User: How can a small helical binder suit a surface where greasy side chains lie among charges and exposed backbone groups, which give up water when covered? The target is an arylesterase from Clostridiaceae, and the binder has 86 residues.

Target: MKIVCIGDSITFGYGVQSNENWINILNDKLNITFINRGLNGDTSSGMLFRSYEDIIKLKPNGVIIMGGTNDFLMNYAYNKTLENITYISKEVMNYNIKVYIGIQPPTYPEVAKTFWDPYVNYEEVNIKIHNYRKNIIQFCKNKGIKFFDFFTLFNEHKNEWDSLYVDGIHPSAKGHKLISEEIIFSRL

Starting binder: SEVRDRLENYALRFEELVELRFERFVEDARNGDPDEAYRYFMRDIKSMLAQYDPDDIRDVIDDDDEDNEDGKDKLREILALIELLN

A model of the two together, with the target as the first chain:
Amino acid sequence: MKIVCIGDSITFGYGVQSNENWINILNDKLNITFINRGLNGDTSSGMLFRSYEDIIKLKPNGVIIMGGTNDFLMNYAYNKTLENITYISKEVMNYNIKVYIGIQPPTYPEVAKTFWDPYVNYEEVNIKIHNYRKNIIQFCKNKGIKFFDFFTLFNEHKNEWDSLYVDGIHPSAKGHKLISEEIIFSRL
Amino acid sequence: SEVRDRLENYALRFEELVELRFERFVEDARNGDPDEAYRYFMRDIKSMLAQYDPDDIRDVIDDDDEDNEDGKDKLREILALIELLN
């Protein structure tokens, strides 16, 4: 069984060792092959562009799609991101590939503005993730798509955010472990 | 080669998605702020072009495969766009 994981730096595993990213943790713990197609800095538009080459051409049994953080860092409207992610999902489903949606964790605003562009409004990024979350969940329910809500998961662990983030955007090794545990618990 | 096949598929994908994005741009410009619609369109174009490595494009254009001139012409157009917009 083969599952592609398409996304941005959170999927790529920026800021952690290869064996610490959530995809490789899954490869170690499950008898399933997970293929990392994370790309640092990618947007939902870039993901849509490469969706045939990186998902469909590989003929996987399933795909985990998680994207939009960079869209919102670049001040994209959440409905544009929603359109792109739902387009990818529908396109992939036409090839009998099972779709799973990952909803990205929030930013940690106080830390992100010290490591990254201080003129980005990271709290507004989180509002955009929240609005995207509400709409993508409805899409998932309407299509029978399983989703993993890492946004809610990380907010439920907000008192641990100092240990869950490397730089206020990217999960730490502990953050990646938390992501992998949620996927394992939810079963594919 | 695998790189050549990927770039040929990228060129076809670019044509497909540019048409969809242009239709969205026209609709957004009519119904809202044309300058904002243009900025969204250009960000989408740049996001697609960012998937290319220009050196890979040049390598494929410069190879001695004489049977792929249509594909090379599409890649020359993509390379020109990357250079123009950067």
């Amino acid at each position: 069984m083969k599952i592609v994981c398409i996304g941005d730096s959170i999927t790529f595993g920026y800021g952690v060792q290869s064996n610490e990213n959530w995809i490789n943790i899954l490869n170690d713990k499950l008898n399933i092959t997970f293929i990392n197609r994370g790309l640092n800095g990618d947007t939902s538009s870039g993901m849509l562009f490469r969706s045939y080459e990186d998902i469909i051409k590989l003929k996987p049994n399933g795909v985990i799609i998680m994207g939009g953080t960079n869209d919102f860092l670049m001040n994209y409207a959440y409905n544009k991101t929603l359109e792109n992610i739902t387009y990818i999902s529908k396109e992939v489903m036409n090839y009998n590939i099972k779709v799973y949606i990952g909803i990205q964790p929030p930013t940690y605003p106080e830390v992100a503005k010290t490591f990254w562009d201080p003129y980005v409004n990271y709290e507004e990024v989180n509002i955009k993730i929240h609005n995207y979350r509400k709409n993508i969940i409805q899409f998932c329910k309407n299509k029978g798509i399983k989703f993993f809500d890492f946004f809610t998961l990380f907010n439920e662990h907000k008192n641990e955010w100092d240990s869950l983030y490397v730089d206020g955007i990217h999960p730490s090794a502990k953050g990646h472990k938390l992501i992998s545990e949620e996927i394992i618990f939810s079963r594919l | 080669s695998e790189v050549r096949d990927r770039l040929e598929n990228y060129a076809l994908r670019f044509e497909e998605l540019v048409e969809l994005r242009f239709e969205r741009f026209v609709e957004d410009a009519r119904n809202g702020d044309p300058d904002e619609a243009y900025r969204y369109f250009m960000r989408d174009i740049k996001s697609m072009l960012a998937q290319y490595d220009p050196d890979d494009i040049r390598d494929v254009i410069d190879d001695d495969d004489e049977d792929n001139e249509d594909g090379k012409d599409k890649l020359r157009e993509i390379l020109a766009l990357i250079e123009l917009l950067n």

Reply: It has to cover nonpolar surface while offering partners to the polar groups it buries. All structures and outcomes here come from computation, not from experiment.

User: What does Tyr40→Phe do in the binder's second helix?

Reply: It comes out behind the starting design in the prediction. Tyr40 rests against target Tyr76 and Lys80 and hydrogen-bonds to the backbone of Ala77. Phenylalanine keeps only the Tyr76 contact, suggesting that the hydroxyl helps seat the ring. The start remains the incumbent, the best design so far.

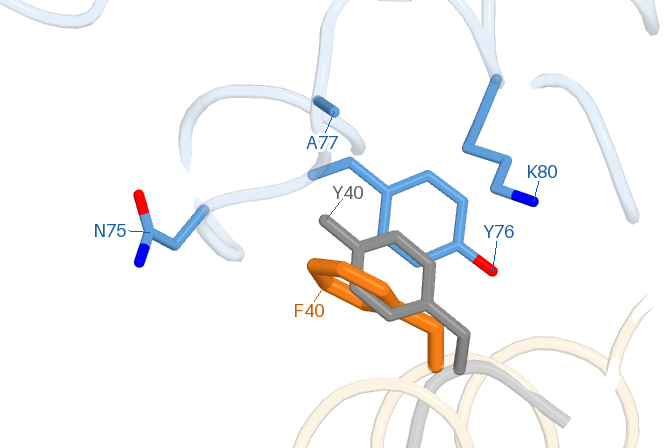
Tyr40→Phe, with the old side chain gray, the new one orange, and target residues including Tyr76, Ala77 and Lys80 blue. Each close-up shows one of several predicted models, with close polar atoms joined by dashes; the text follows the consensus of the predictions, so the two can differ.

User: And Arg21→Thr in the first helix?

Reply: This variant scores above the start and becomes the incumbent. Arg21 hydrogen-bonds to target Asn84, whereas threonine makes no lasting contact. Binder Arg24 takes over the bond to Asn84, so the gain may come from relieving crowding between two nearby arginines.

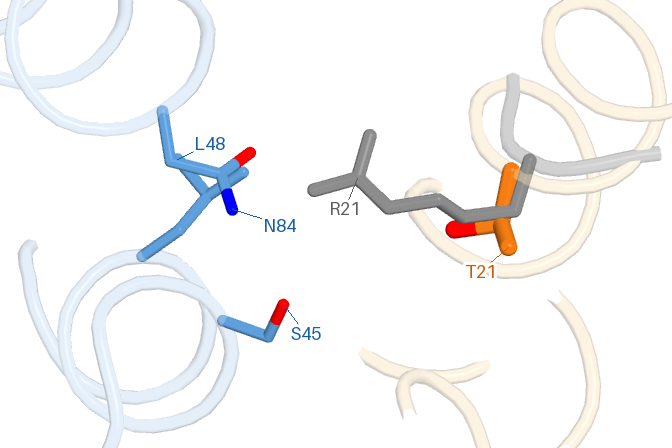
Arg21→Thr beside target Ser45, Leu48 and Asn84.

User: What about Arg24→Trp, a turn along?

Reply: It is predicted to diminish binding sharply. Tryptophan leans on target Tyr87 but gives up the salt bridge to Glu83 and the bond to Asn84. The binder's second helix also loses contacts at Arg43 and Asp44. Aromatic bulk seems a poor exchange for polar pairing here.

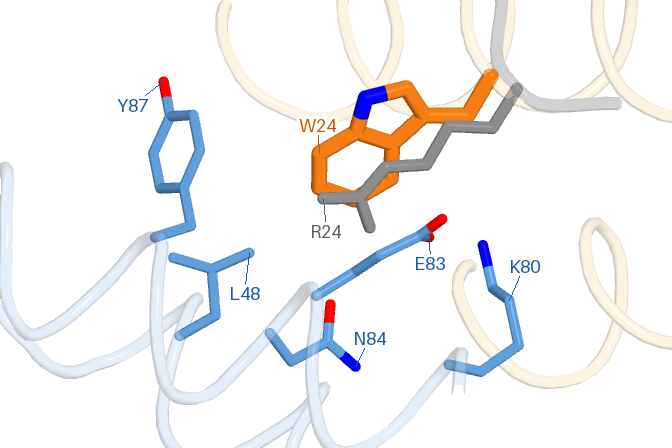
Arg24→Trp near target Glu83, Asn84 and Tyr87.

User: How do Arg13→Gln and Asp28→Ser fare together?

Reply: They come out far behind, with no reliable bound arrangement predicted. In the incumbent's first helix, Arg13 hydrogen-bonds to target Ser51 and the backbone of Leu48 and Phe49, and pairs with Glu91, while Asp28 pairs with target Lys80. Neutral replacements cannot form those salt bridges, though the blame cannot be apportioned.

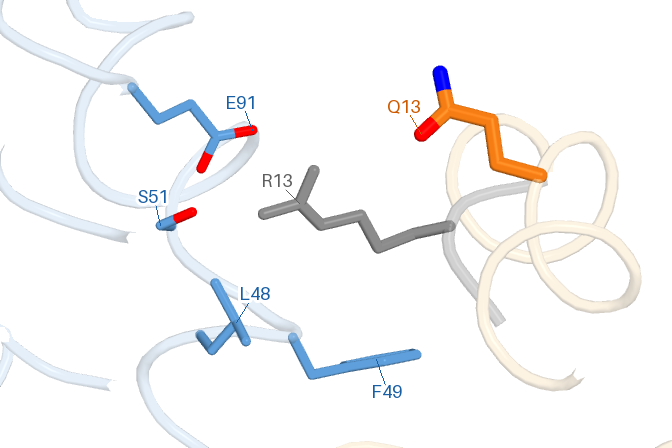
Arg13→Gln, overlaid on the earlier design's pose, with target Leu48, Phe49, Ser51 and Glu91.

User: What happens with Arg43→Ile in the second helix?

Reply: The substitution is predicted to be helpful and joins Thr21 in the incumbent. Isoleucine loses arginine's hydrogen bond to the target's Met74 backbone but still nestles against Met74 and Tyr76. Binder Arg39 now bonds to the backbone of Met74 and Asn75, while Tyr40 trades its bond to target Ala77 for packing. Plausibly, isoleucine suits the nonpolar side chains and leaves the backbone to Arg39.

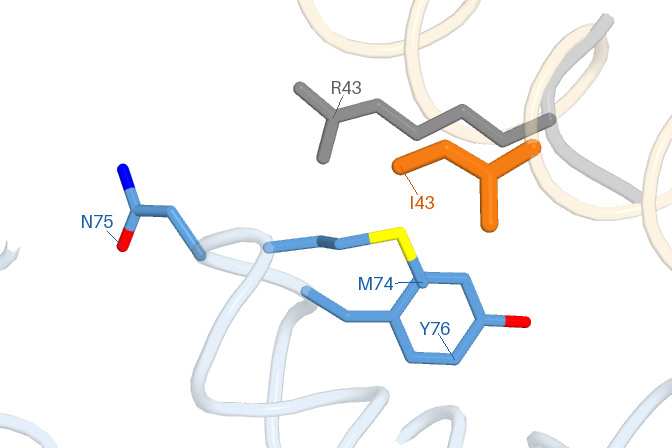
Arg43→Ile with target Met74, Asn75 and Tyr76.

User: And Asn9→Ser with Ser47→Gln?

Reply: The pair scores level with the incumbent and is not kept. Either residue at binder position 9 hydrogen-bonds to target Glu53. On the second helix, Gln47 preserves serine's bond to target Thr43 and contact with Ser45, adding some packing against Thr43. Both positions appear to tolerate another polar side chain.

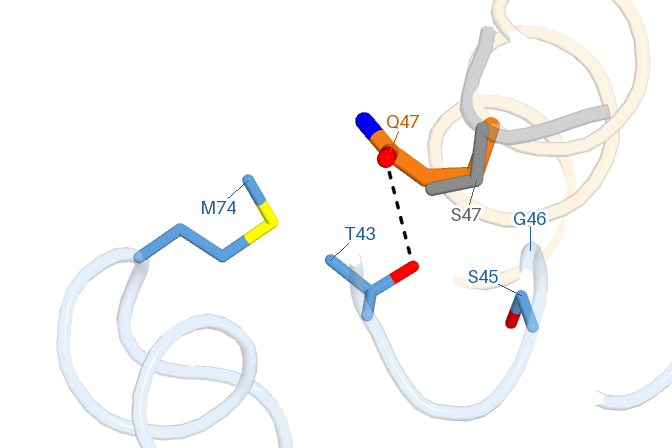
Ser47→Gln near target Thr43 and Ser45.

User: What of Met48→Leu with Gln51→Gly, both in the second helix?

Reply: This variant scores far below the incumbent. Leucine still meets target Phe49, as methionine does. Glycine only grazes that ring and loses glutamine's hydrogen bond to target Asp42 and contact with Gly46. Binder Ile43 also parts from target Met74. Glycine's missing side chain and low helix propensity could explain this, but neither substitution is tested alone.

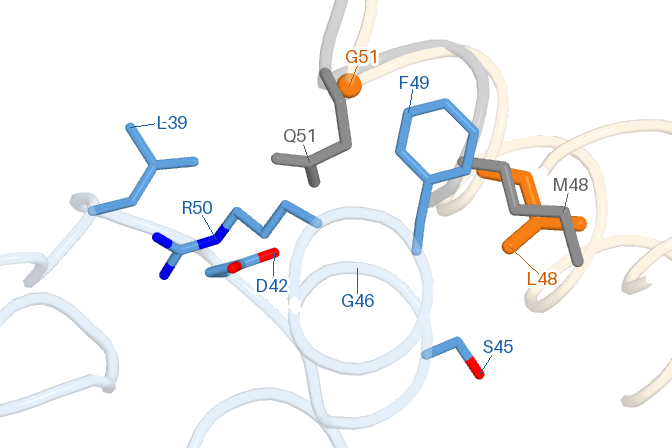
Gln51→Gly and Met48→Leu around target Asp42, Gly46 and Phe49.

User: How does Asp28→Glu compare?

Reply: It is predicted to be harmless but no improvement, so Asp28 stays. Glutamate keeps the salt bridge to target Lys80 and also lies against that lysine. With the charge preserved, the extra length seems to matter little.

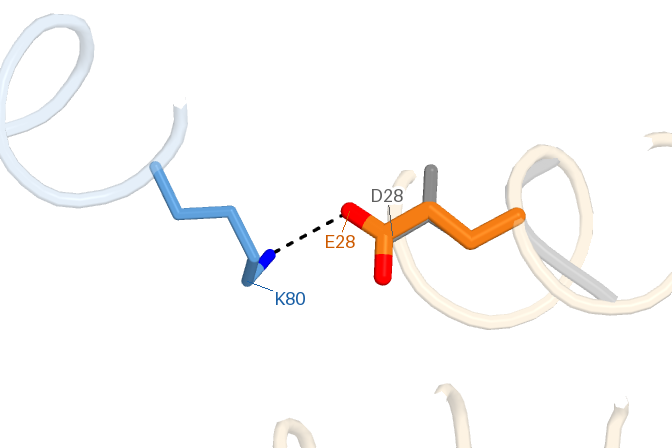
Asp28→Glu beside target Lys80.

User: What about Phe14→Met with Asp44→His?

Reply: Together they are predicted to be very harmful, and the binder cannot be placed with confidence. In the incumbent, Phe14 on the first helix touches target Phe49, and Asp44 on the second hydrogen-bonds to target Ser45 and Tyr76. Losing the aromatic partner, the compact carboxylate or both could be responsible.

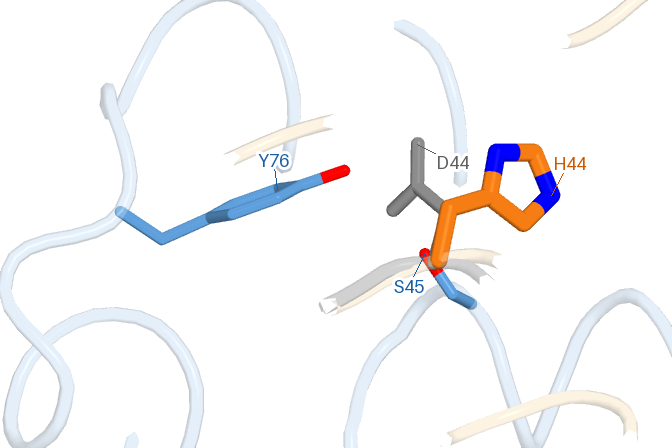
Asp44→His, overlaid on the earlier design's pose, with target Ser45 and Tyr76.

User: And Arg6→Met with Arg13→His in the first helix?

Reply: The variant falls far behind in the prediction, without a trustworthy model of the complex. The incumbent's Arg6 merely rests on target Glu53, while Arg13 has a network that the shorter, mostly neutral histidine is unlikely to reproduce. Suspicion falls on position 13, though both variants altering it carry a second substitution.

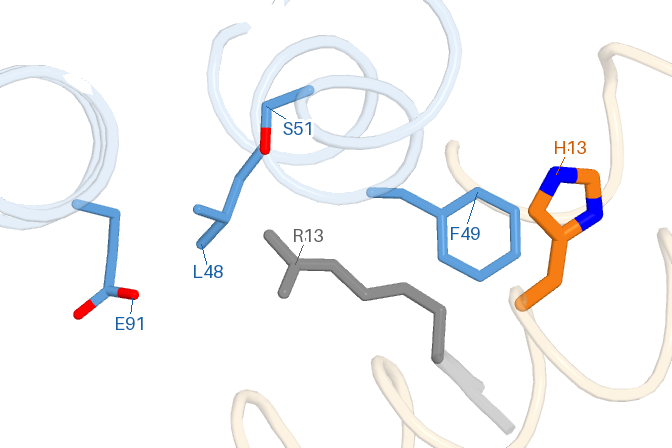
Arg13→His with target Leu48, Phe49, Ser51 and Glu91.

User: What does Arg39→His do in the second helix?

Reply: It scores about the same, and Arg39 stays. Histidine keeps the hydrogen bond to the target's Met74 backbone but loses the contacts with Asn75, which therefore look dispensable.

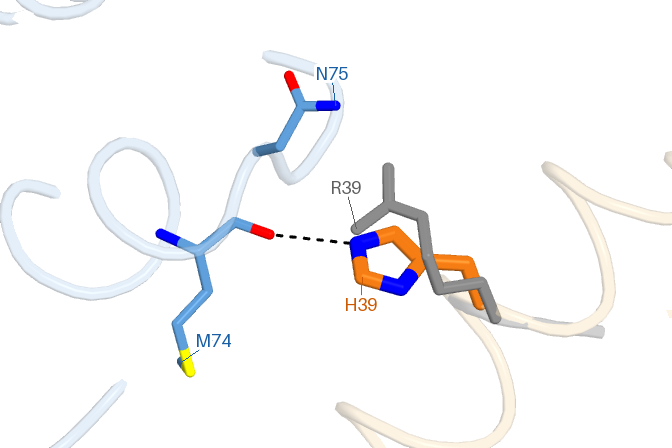
Arg39→His beside target Met74 and Asn75.

User: How about Arg6→Asn with Met48→Arg?

Reply: These score far below the incumbent, and no convincing bound arrangement emerges. Arg6 ordinarily touches target Glu53, and Met48 covers part of target Phe49. Burying a charge in methionine's nonpolar niche is probably costly, although position 6 may contribute.

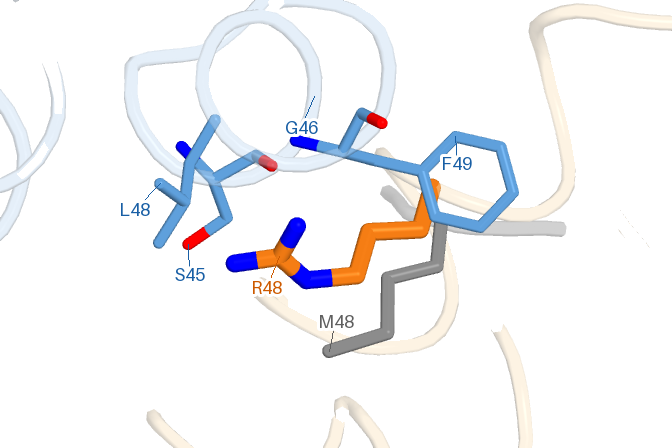
Met48→Arg, overlaid on the earlier design's pose, with target Ser45, Gly46, Leu48 and Phe49.

User: And Asp44→Leu alone?

Reply: It is predicted to diminish binding greatly. Leucine touches target Ser45 but cannot replace aspartate's hydrogen bonds to Ser45 and Tyr76. Nearby, binder Arg39 loses its bond to target Asn75, and Tyr40 its contact with Ala77. The two target hydroxyls apparently favor a compact acceptor.

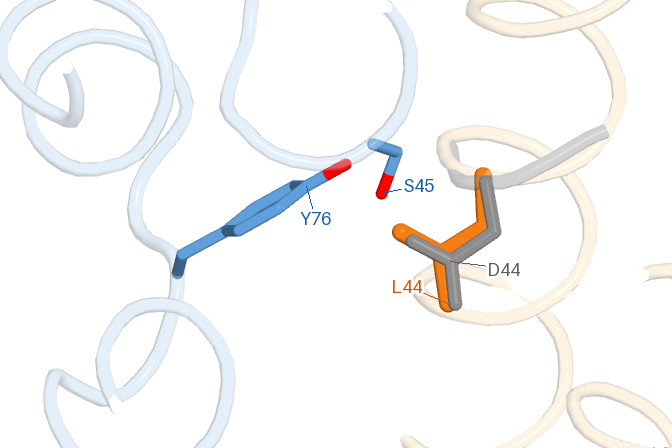
Asp44→Leu with target Ser45 and Tyr76.

User: What follows from Leu17→Glu in the first helix?

Reply: It comes out far behind in the prediction. Leucine covers target Leu48 and Phe49, whereas glutamate reaches only Phe49. The binder shifts, and its Arg13 loses both backbone hydrogen bonds and its packing against Phe49. A charge on this greasy patch seems to unsettle the neighboring polar contacts too.

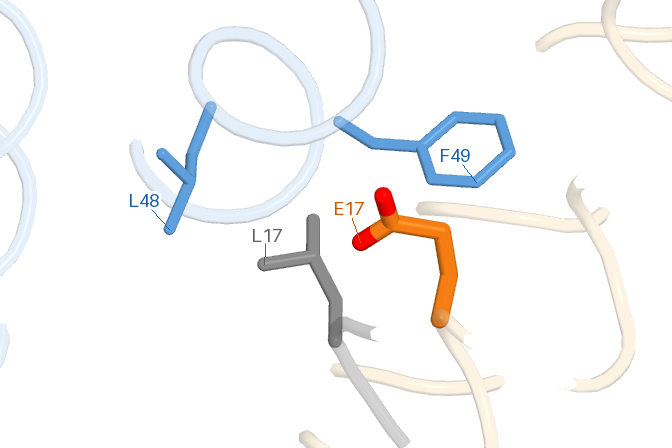
Leu17→Glu beside target Leu48 and Phe49.

User: What about Thr21→Phe with Gly71→Leu?

Reply: The pair is predicted to boost binding, and both enter the incumbent. Phenylalanine reaches target Leu48, where threonine has no stable contact, plausibly extending the nonpolar cover. Position 71, in the binder's fourth helix, makes no lasting target contact before or after. Leucine might steady that helix, but neither substitution can be credited alone.

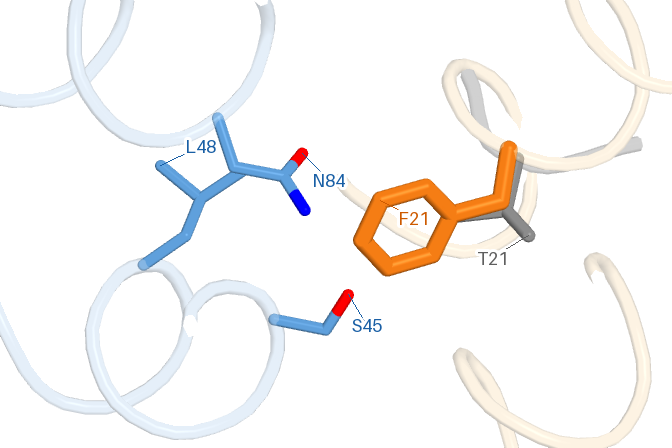
Thr21→Phe near target Ser45, Leu48 and Asn84.

User: Which design ranks highest overall?

Reply: The one carrying Arg21→Phe, Arg43→Ile and Gly71→Leu relative to the start. It scores far above the starting design, and its interface is predicted with confidence.

Final binder: SEVRDRLENYALRFEELVELFFERFVEDARNGDPDEAYRYFMIDIKSMLAQYDPDDIRDVIDDDDEDNEDLKDKLREILALIELLN

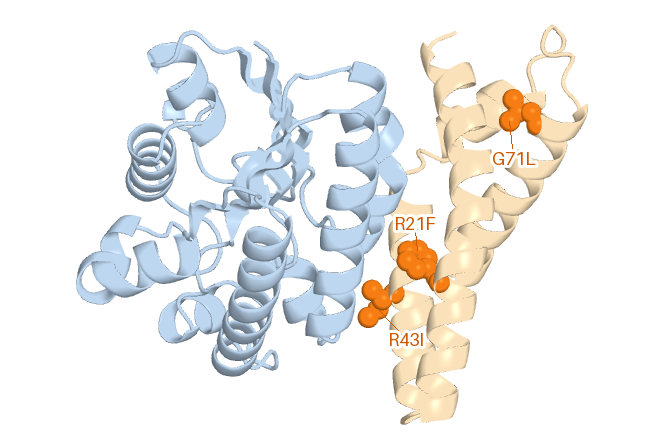
The whole final complex, with the target pale blue, the binder pale orange, and side chains that differ from the start as orange spheres.

User: So what does this target want from a binder?

Reply: The predictions favor nonpolar cover over target Leu48 and Phe49, supplied by binder Tyr10, Phe14, Leu17, Phe21, Met48 and Tyr52, with Ile43 against target Met74 and Tyr76.

Around that, they favor matched polar partners. Single substitutions support binder Arg24 for target Glu83 and Asn84, Asp44 for Ser45 and Tyr76, and tyrosine over phenylalanine at position 40. Paired substitutions suggest keeping Arg13 for the target's backbone and Glu91, and Gln51 for Asp42. There is latitude at binder positions 9, 39 and 47 for the polar alternatives tried, and at 28 for either acid.

They disfavor charge on the nonpolar patch, at binder position 17 and probably 48, and hydrophobic replacements that sacrifice the hydrogen bonds at 24 and 44.